The target is a GNAT family protein from Leuconostoc suionicum, or possibly one domain of it. Its site combines a largely hydrophobic helix face with neighbouring strands, and the binder is an antibody Fv.

Target sequence: MGYWIQSKFKNRGIMTKSVRKVCEYAFENSGLNKLSLFADVENIGSNAVARHARFSYLATHQDYYVHRGQFRDMNEYYLLKRDF

Starting design: VH: QVQLQESGPGLVKPSETLSLTCTVSGGSISRGVYNWGWIRQPPGKGLEWIGSIFTLEITNYNPSLKSRVTISVDTSKNQFSLKMNSMTAADTAVYYCARGELLITEAIVSPFLYYFDYWGQGTLVTVSS VL: QSALTQPPSVSGAPGQRVAISCTGSSANIGARNYVHWYQQLPRTAPKLLIYGNNKRPSGVPDRFSGSQSGTSASLVITGLQPEDEADYFCQSNEGFTGETVFGTGTKVTVL

Modelled complex:
Amino acid sequence: MGYWIQSKFKNRGIMTKSVRKVCEYAFENSGLNKLSLFADVENIGSNAVARHARFSYLATHQDYYVHRGQFRDMNEYYLLKRDF
Amino acid sequence: QVQLQESGPGLVKPSETLSLTCTVSGGSISRGVYNWGWIRQPPGKGLEWIGSIFTLEITNYNPSLKSRVTISVDTSKNQFSLKMNSMTAADTAVYYCARGELLITEAIVSPFLYYFDYWGQGTLVTVSS
Amino acid sequence: QSALTQPPSVSGAPGQRVAISCTGSSANIGARNYVHWYQQLPRTAPKLLIYGNNKRPSGVPDRFSGSQSGTSASLVITGLQPEDEADYFCQSNEGFTGETVFGTGTKVTVL
Repeated sequence: MGYWIQSKFKNRGIMTKSVRKVCEYAFENSGLNKLSLFADVENIGSNAVARHARFSYLATHQDYYVHRGQFRDMNEYYLLKRDF
Repeated sequence: QVQLQESGPGLVKPSETLSLTCTVSGGSISRGVYNWGWIRQPPGKGLEWIGSIFTLEITNYNPSLKSRVTISVDTSKNQFSLKMNSMTAADTAVYYCARGELLITEAIVSPFLYYFDYWGQGTLVTVSS
Repeated sequence: QSALTQPPSVSGAPGQRVAISCTGSSANIGARNYVHWYQQLPRTAPKLLIYGNNKRPSGVPDRFSGSQSGTSASLVITGLQPEDEADYFCQSNEGFTGETVFGTGTKVTVL
């Protein structure tokens, strides 16, 4: 059956947990204090994952990149180690 | 040291399903934060990414193959597997499994930034009647 | 759709410098996407050579170097050795979808 049925609610929770594991790895193995996550403004799932993984919104970068001939805006999020 | 080894049939009939398994040794597939990938190489041609599974749960597939590919994990056997339906002669290739290590750079977090640091030796799969 | 383009072949004499280009788009090279390089000796599996544009894993000689500028990346081999005769592939990710993309491959011939 389709990828779509698996992904709607289950994959957001799973992706959120996976992003948190990446953050843990980065904080523990790289010595970093602050992490960044970027998501295309129109990617509803990625922006939801950023919020659910407890990243904070920082800024929107207009005309950040080009995809299929159109300029795309990009949200930037951050997470501090002390807030993890 | 982590090692990967492909296993499965070397010959598949047209229209049938390919099933390959990658056995990981020298490390646990369930530990760490890795992408576990399948890549193929038709004879005399380049590398084509088939798909990967991230943290045992999140699959991402080459869109040209997505409709007929499934990647799965068996943590009890320390293995991950590829199923590819509806095989044709164009699918004849050496099939590799590989471990994708995350690139953490400039403090950017992304499950999609990875490079393959360990590869299996590859297994030739021929699609022929 | 975002195939990475490499020249089919390059050649050089022992001791010379060769460069291999890898050309993509802003969606897969640049803009916080990174290029990795693999060496494939005849009849063997690919081996990681360069990651993150310019980083060498342990055991890779310093005559191999990588760089990235704009929507292109380059692998440079200085002091070319007979054992460098191999196929070389670049790899990046499509930034919107996360899909892995390989380059078309370059055969290096040592004259």

The prefixes H: and L: mark the binder's heavy and light chains, and target residues have no prefix. Numbering is sequential along each chain. Every structure and binding outcome here is a prediction, with no experiment behind it.

At the start, the heavy-chain loops lie against the helix from Ile14 to Ala26, CDR-H3 makes backbone hydrogen bonds with Ser36, and the light chain reaches Tyr64 and His67. Each variant is built from, and compared with, the best design so far, called the working design.

The variant H:Phe112 to Trp leaves predicted affinity about level. Both rings only graze Met15, so the larger indole finds no extra surface to cover. The working design keeps phenylalanine.

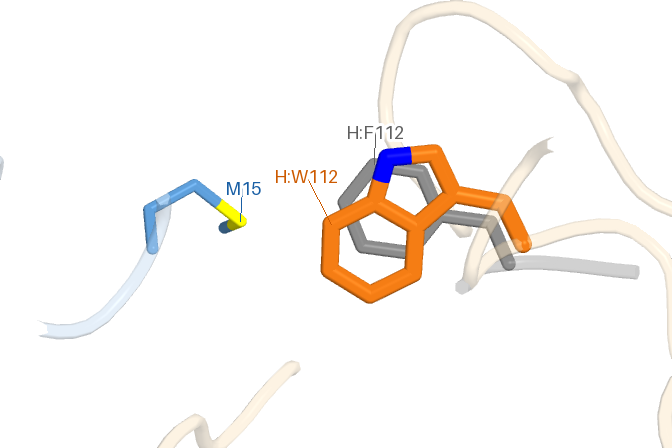
H:Phe112 to Trp beside Met15, with the old side chain in gray, the new one in orange and target residues in blue. In every panel, a dashed line is a polar contact in that particular model; only those that persist from model to model count as bonds in the text.

Variant H:Thr55 to Glu, modelled against the target, shows no real change in affinity. A hydrogen bond to Ser18 gives way to packing and a salt bridge with Lys21, while H:Glu57 leaves Ile14. The gains and losses plausibly cancel, and threonine stays.

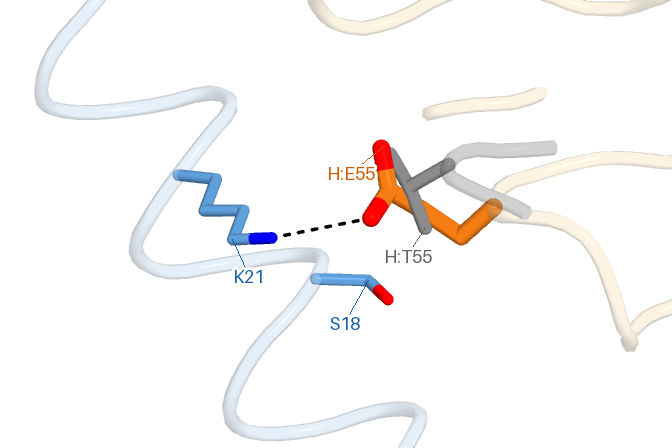
H:Thr55 to Glu, with Ser18 and Lys21.

With L:Arg32 to Trp, predicted engagement with the target remains steady. This CDR-L1 residue trades a hydrogen bond to Tyr64 for packing against Met1, Gly2, Phe38 and Tyr64, and H:Asn60 gains a hydrogen bond to Gln6. Broader contact need not mean a better design, and the substitution is set aside.

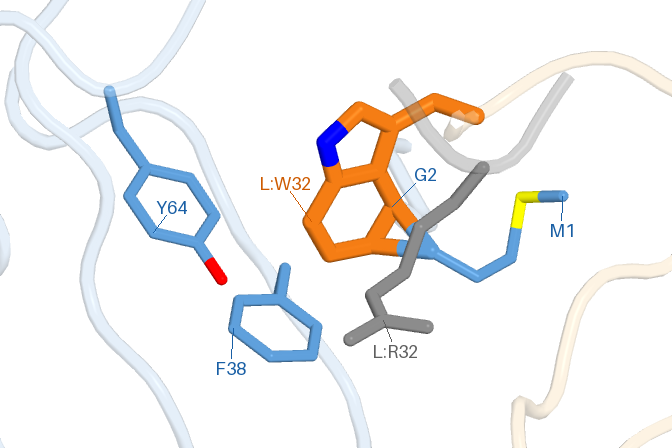
L:Arg32 to Trp, with Met1, Gly2, Phe38 and Tyr64.

As for H:Glu101 to Asp, H:Leu102 to Glu and L:Arg32 to Phe together, the binder is predicted to bind far worse. In the working design, H:Glu101 hydrogen-bonds to Tyr25, H:Leu102 rests on Val22 and L:Arg32 hydrogen-bonds to Tyr64. The variant cannot be placed reliably on the target and is dropped. A carboxylate facing hydrophobic Val22 is a reasonable suspect, although its effect is not isolated.

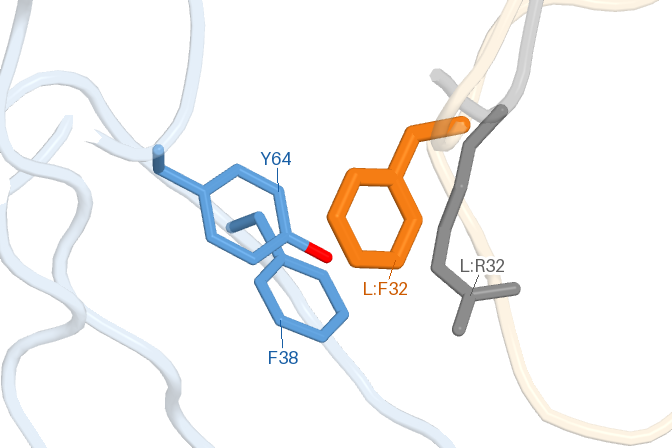
L:Arg32 to Phe, with Phe38 and Tyr64.

H:Ala107 to Thr gives a binder expected to be on par with the working design. Alanine, in CDR-H3, sits against Leu32 and Leu35 and pairs its backbone with Ser36. With threonine the pose shifts, and the residue simply lies against Ser36. The contacts do not explain why this costs so little. Alanine is retained.

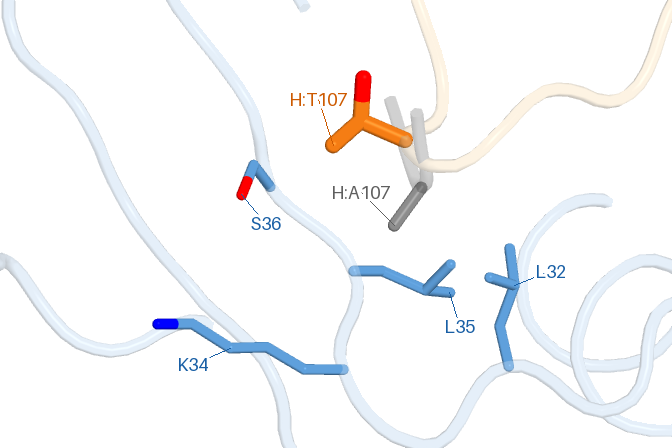
H:Ala107 to Thr, with Leu32, Lys34, Leu35 and Ser36.

L:Ser26 to Arg appears inconsequential for predicted binding. Serine, in CDR-L1, only brushes Val66, whereas the longer arginine lies against it. The binder moves, and L:Arg32 also packs against Tyr64. These additions seem to offer little net benefit, so the working design is unchanged.

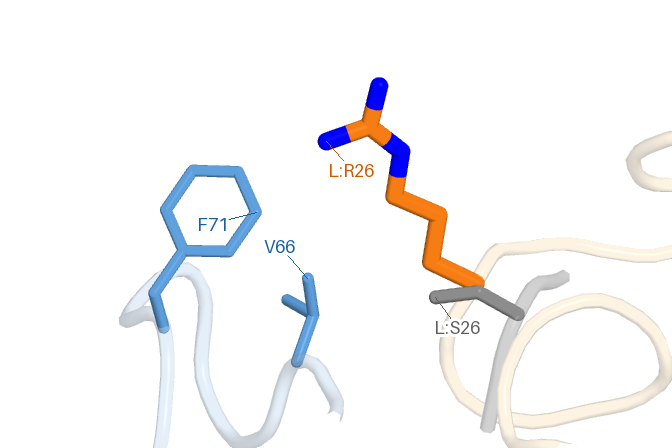
L:Ser26 to Arg, with Val66 and Phe71.

The variant H:Ile104 to Leu comes out near parity in predicted affinity. Although the pose shifts, both isomers cover Tyr25 and Ala26, suggesting that this CDR-H3 position accepts either shape of aliphatic side chain. Isoleucine stays.

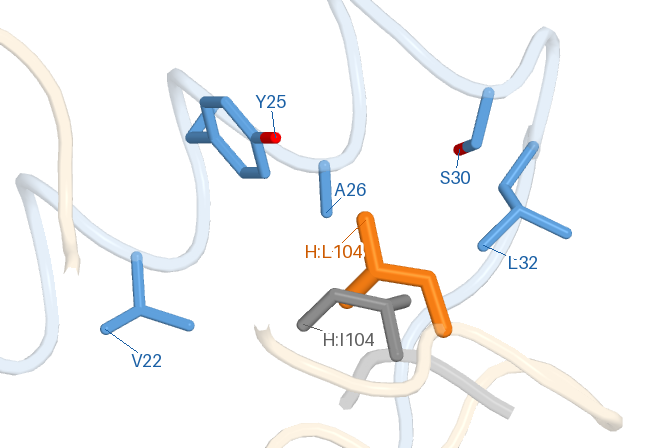
H:Ile104 to Leu, with Val22, Tyr25, Ala26, Ser30 and Leu32.

Variant H:Val109 to Tyr, modelled against the target, shows a gain in affinity and becomes the working design. Valine nestles among Val22, Cys23 and Leu35, with its backbone bonded to Ser36. Tyrosine instead meets Phe38 in a shifted pose, and H:Ile108 now makes backbone hydrogen bonds with Ser36 and Phe38. H:Ala107 gives up Leu32 and its Ser36 bond while gaining Phe38, and L:Arg32 loses its bond to Tyr64. The benefit may come from the rearranged strand pairing as well as the aromatic contact.

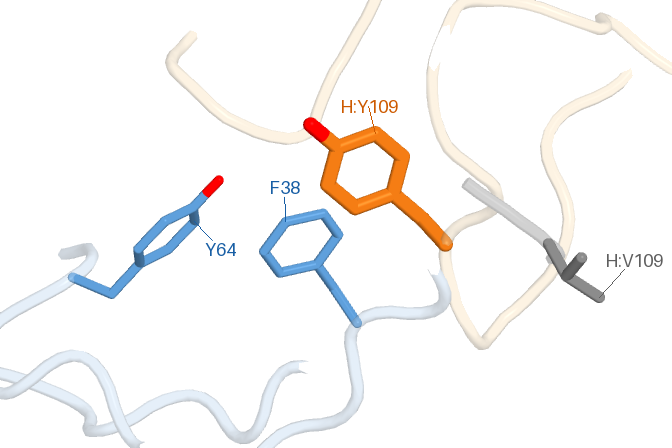
H:Val109 to Tyr, with Phe38 and Tyr64, and the old binder laid onto the new pose.

With H:Ala107 to Arg, L:Ser26 to Gly and L:Thr97 to Leu, predicted engagement intensifies, and all three are carried forward. Where alanine touches Ser36 and Phe38, arginine keeps Phe38 and reaches Tyr64 with a hydrogen bond. H:Tyr109 also gains packing and a hydrogen bond with Tyr64, and L:Phe96 meets Glu42. The light-chain substitutions give up a hydrogen bond to the Val66 backbone and contact with Gly2, respectively, with no steady replacement. Arginine's reach is a tempting explanation, but the credit belongs to the set.

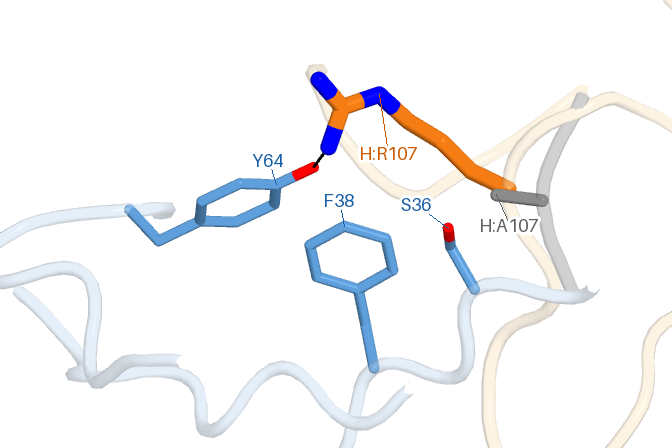
H:Ala107 to Arg, with Ser36, Phe38 and Tyr64.

As for H:Ser30 to Thr, the binder is predicted to bind about as well as before. Serine, in CDR-H1, only skims Lys21, and threonine has no lasting contact, as befits a peripheral position. H:Ser110 loses packing and a backbone hydrogen bond with Ser46 at no evident cost. The substitution is not kept.

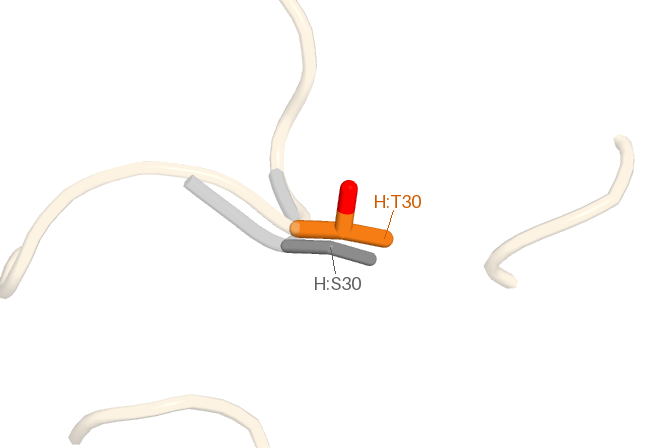
H:Ser30 to Thr, with no target residue close enough to draw.

Combining H:Arg107 to Leu, L:Arg32 to Lys and L:Gly95 to Arg gives a binder expected to be far poorer than the working design. H:Leu107 loses arginine's hold on Phe38 and Tyr64 and scarcely reaches Ser36. L:Lys32 only grazes Tyr64, where arginine lies against Tyr65 and Met74, and L:Arg95 loses glycine's faint touch on Tyr65. As the pose shifts, H:Tyr109 releases Tyr64 and H:Glu101 leaves Tyr25. Disruption around Tyr64 may explain much of the loss, though no single substitution can be blamed. None is kept.

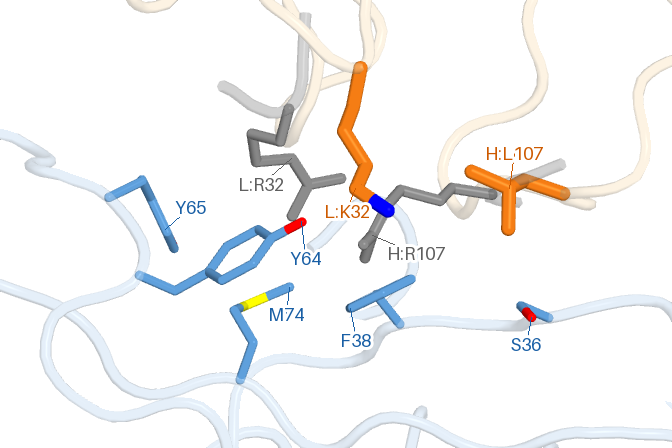
H:Arg107 to Leu and L:Arg32 to Lys, with Ser36, Phe38, Tyr64, Tyr65 and Met74.

H:Phe54 to Tyr appears highly beneficial to predicted binding and enters the working design. This CDR-H2 ring moves from Val22 to Met15 and Ser18 and gains a hydrogen bond to Ser18. Nearby, H:Thr55 trades its Ser18 bond for packing on Ile14, and H:Glu57 leaves Ile14 for a salt bridge with Lys10. H:Glu106 gains Leu32, while H:Val33 loses Tyr25. One added hydroxyl seems to reseat the loop, matching a polar spot on a mostly hydrophobic helix face.

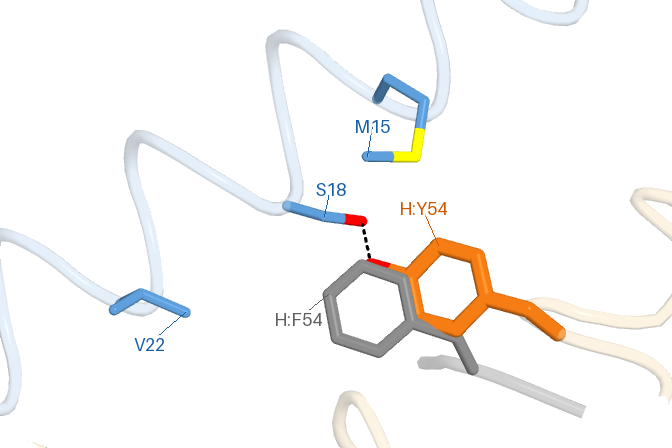
H:Phe54 to Tyr, with Met15, Ser18 and Val22.

The variant H:Leu113 to Pro brings a large loss in predicted affinity. Neither residue steadily touches the target, yet CDR-H2 loses its Ser18 hydrogen bond, its Lys10 salt bridge and the contact of H:Thr55 with Ile14, while L:Arg32 gains Tyr65. Proline restricts the backbone and lacks an amide hydrogen, so it may distort CDR-H3 and disturb the neighbouring loop. Leucine stays.

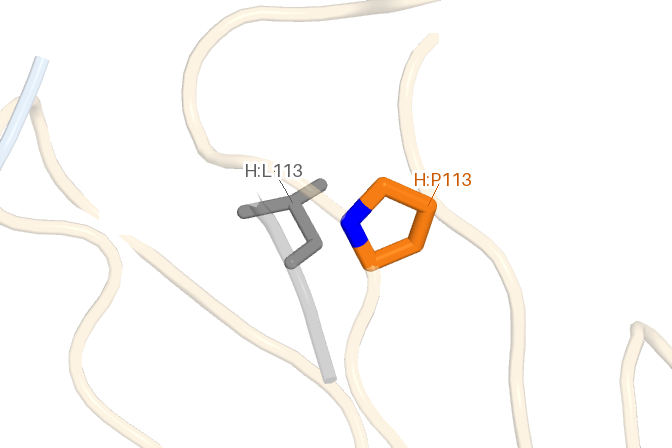
H:Leu113 to Pro, with the old binder laid onto the new pose and no target residue close enough to draw.

Variant H:Tyr109 to Thr, modelled against the target, shows a large loss in affinity. Threonine hardly reaches Phe38 and makes no hydrogen bond to Tyr64. L:Gly26 loses the backbone bond with Val66 that it has in the current working design, and L:Ala31 leaves Tyr65 as L:Arg32 meets it. Both valine and threonine fare worse here than tyrosine, suggesting that the ring's size and reach matter. Tyrosine is retained.

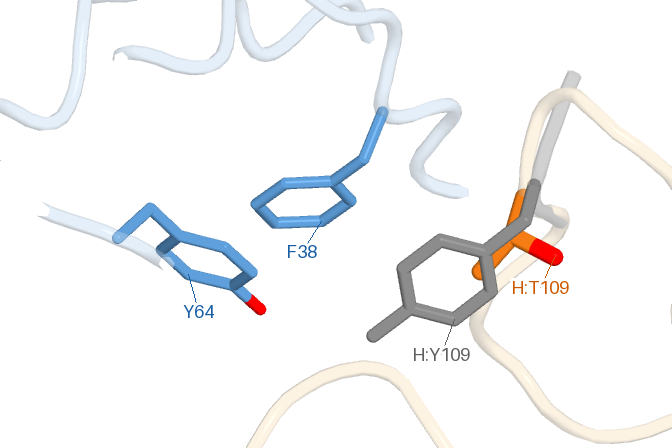
H:Tyr109 to Thr, with Phe38 and Tyr64.

With H:Tyr54 to Phe, H:Phe112 to Leu and L:Gly26 to Pro, predicted engagement fades. H:Phe54 still covers Met15 and Ser18 but lacks the hydrogen bond. H:Phe112 by now spans Met15, Ser18, Val19 and Val22, of which leucine keeps only Met15. Proline touches Val66 without the backbone bond. Elsewhere, packing is gained on Ile14, Tyr64 and Met74 and lost on Met15 and Tyr65. Each substitution removes a plausible asset, so the cause stays unresolved, and the variant is dropped.

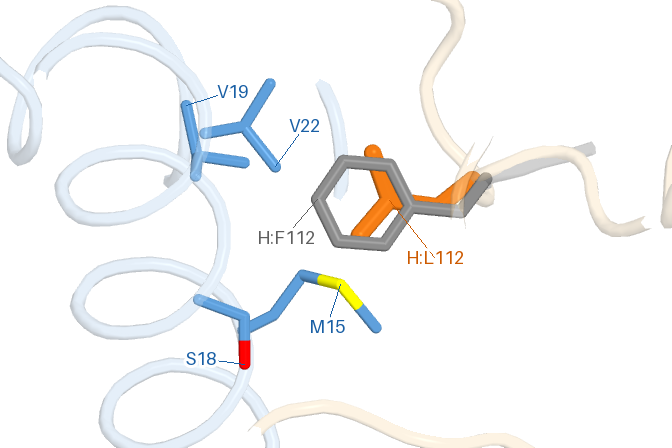
H:Phe112 to Leu, with Met15, Ser18, Val19 and Val22.

As for H:Arg107 to Asp, H:Phe112 to Tyr and L:Gly26 to Ala, the binder is predicted to bind far worse. No dependable pose emerges, so only the old contacts offer clues. Aspartate reverses the charge and shortens the reach toward Phe38 and Tyr64, tyrosine may bury a hydroxyl near Val19 and Val22, and alanine may hinder backbone pairing with Val66. Any of these could contribute, and the working design stands.

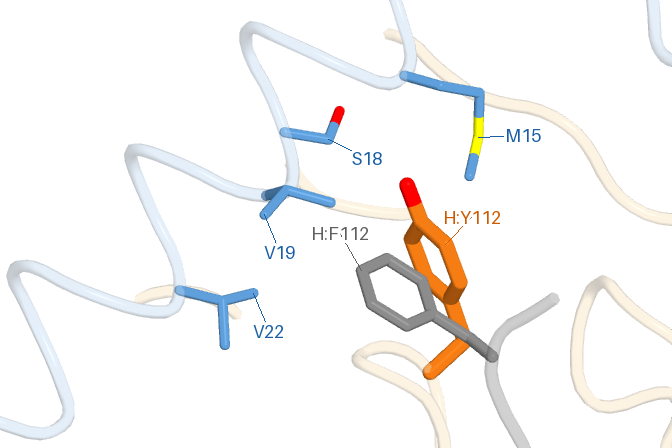
H:Phe112 to Tyr, with Met15, Ser18, Val19 and Val22.

L:Gly26 to Asp gives a binder expected to be much poorer than the working design. The backbone hydrogen bond with Val66 disappears, leaving only a glancing contact. Serine and arginine are interchangeable here in the starting design, so the problem may be the negative charge, or a need for glycine's flexibility that is specific to the present pose. Glycine stays.

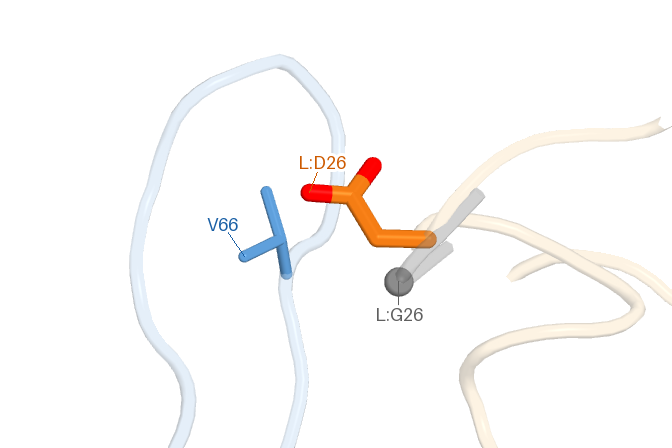
L:Gly26 to Asp, with Val66.

H:Tyr54 to Ser appears highly detrimental to predicted binding. Serine holds neither Met15 nor Ser18, and the Lys10 salt bridge goes too. H:Thr55 leaves Ile14 and H:Phe112 leaves Val22, while new contacts of H:Leu56 with Ile14 and L:Arg32 with Tyr65 do not compensate. Taken with the phenylalanine results, this suggests that the hydroxyl helps when a ring fills the space and carries it to Ser18. Tyrosine is kept.

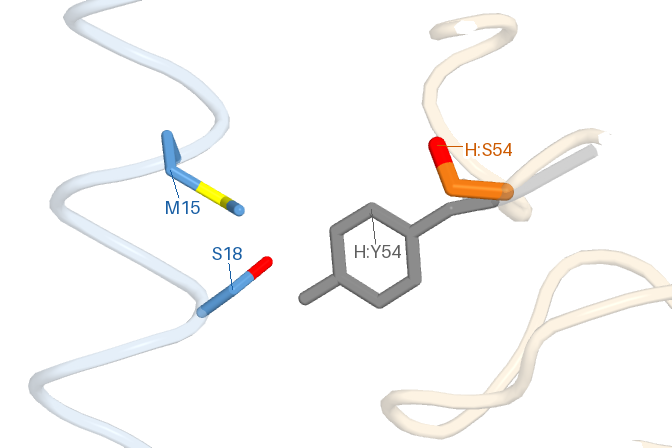
H:Tyr54 to Ser, with Met15 and Ser18.

The best design overall carries H:Phe54 to Tyr, H:Ala107 to Arg, H:Val109 to Tyr, L:Ser26 to Gly and L:Thr97 to Leu. It is predicted to bind far better than the starting design, and its interface is modelled with confidence.

Final design: VH: QVQLQESGPGLVKPSETLSLTCTVSGGSISRGVYNWGWIRQPPGKGLEWIGSIYTLEITNYNPSLKSRVTISVDTSKNQFSLKMNSMTAADTAVYYCARGELLITERIYSPFLYYFDYWGQGTLVTVSS VL: QSALTQPPSVSGAPGQRVAISCTGSGANIGARNYVHWYQQLPRTAPKLLIYGNNKRPSGVPDRFSGSQSGTSASLVITGLQPEDEADYFCQSNEGFLGETVFGTGTKVTVL

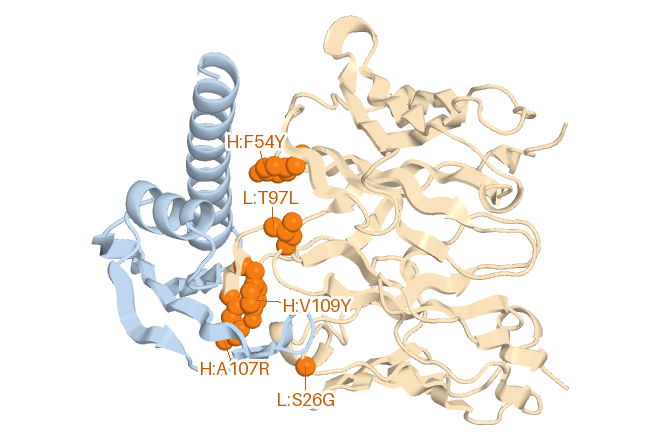
The whole final complex, with the target in pale blue, the binder in pale orange and side chains that differ from the start as orange spheres.

The predictions favor a binder that holds both the helix and the strands. On the helix, the clearest preference is tyrosine at H:54, with a ring for Met15 and a hydroxyl for Ser18. Hydrophobic H:Ile58, H:Leu102, H:Ile104 and H:Phe112 cover the face from Ile14 to Ala26, and H:Glu57 pairs with Lys10.

Along the strands, the favored pose bonds the backbones of H:Glu106, H:Ile108 and H:Ser110 to Ser36 and Phe38, while tyrosine at H:109 bridges Phe38 and Tyr64. Long, positively charged H:Arg107 shares those partners, though its contribution is never isolated. The light chain adds glycine at L:26 for backbone pairing with Val66, and L:Phe96 against Asp40, Glu42, Asn43 and His67.

The predictions argue against small polar residues at H:54 or H:109, aspartate at L:26 and proline at H:113, even though that position makes no steady target contact. Acidic residues at H:102 or H:107 and leucine at H:107 or H:112 also deserve caution, although the evidence against them comes only from combined substitutions.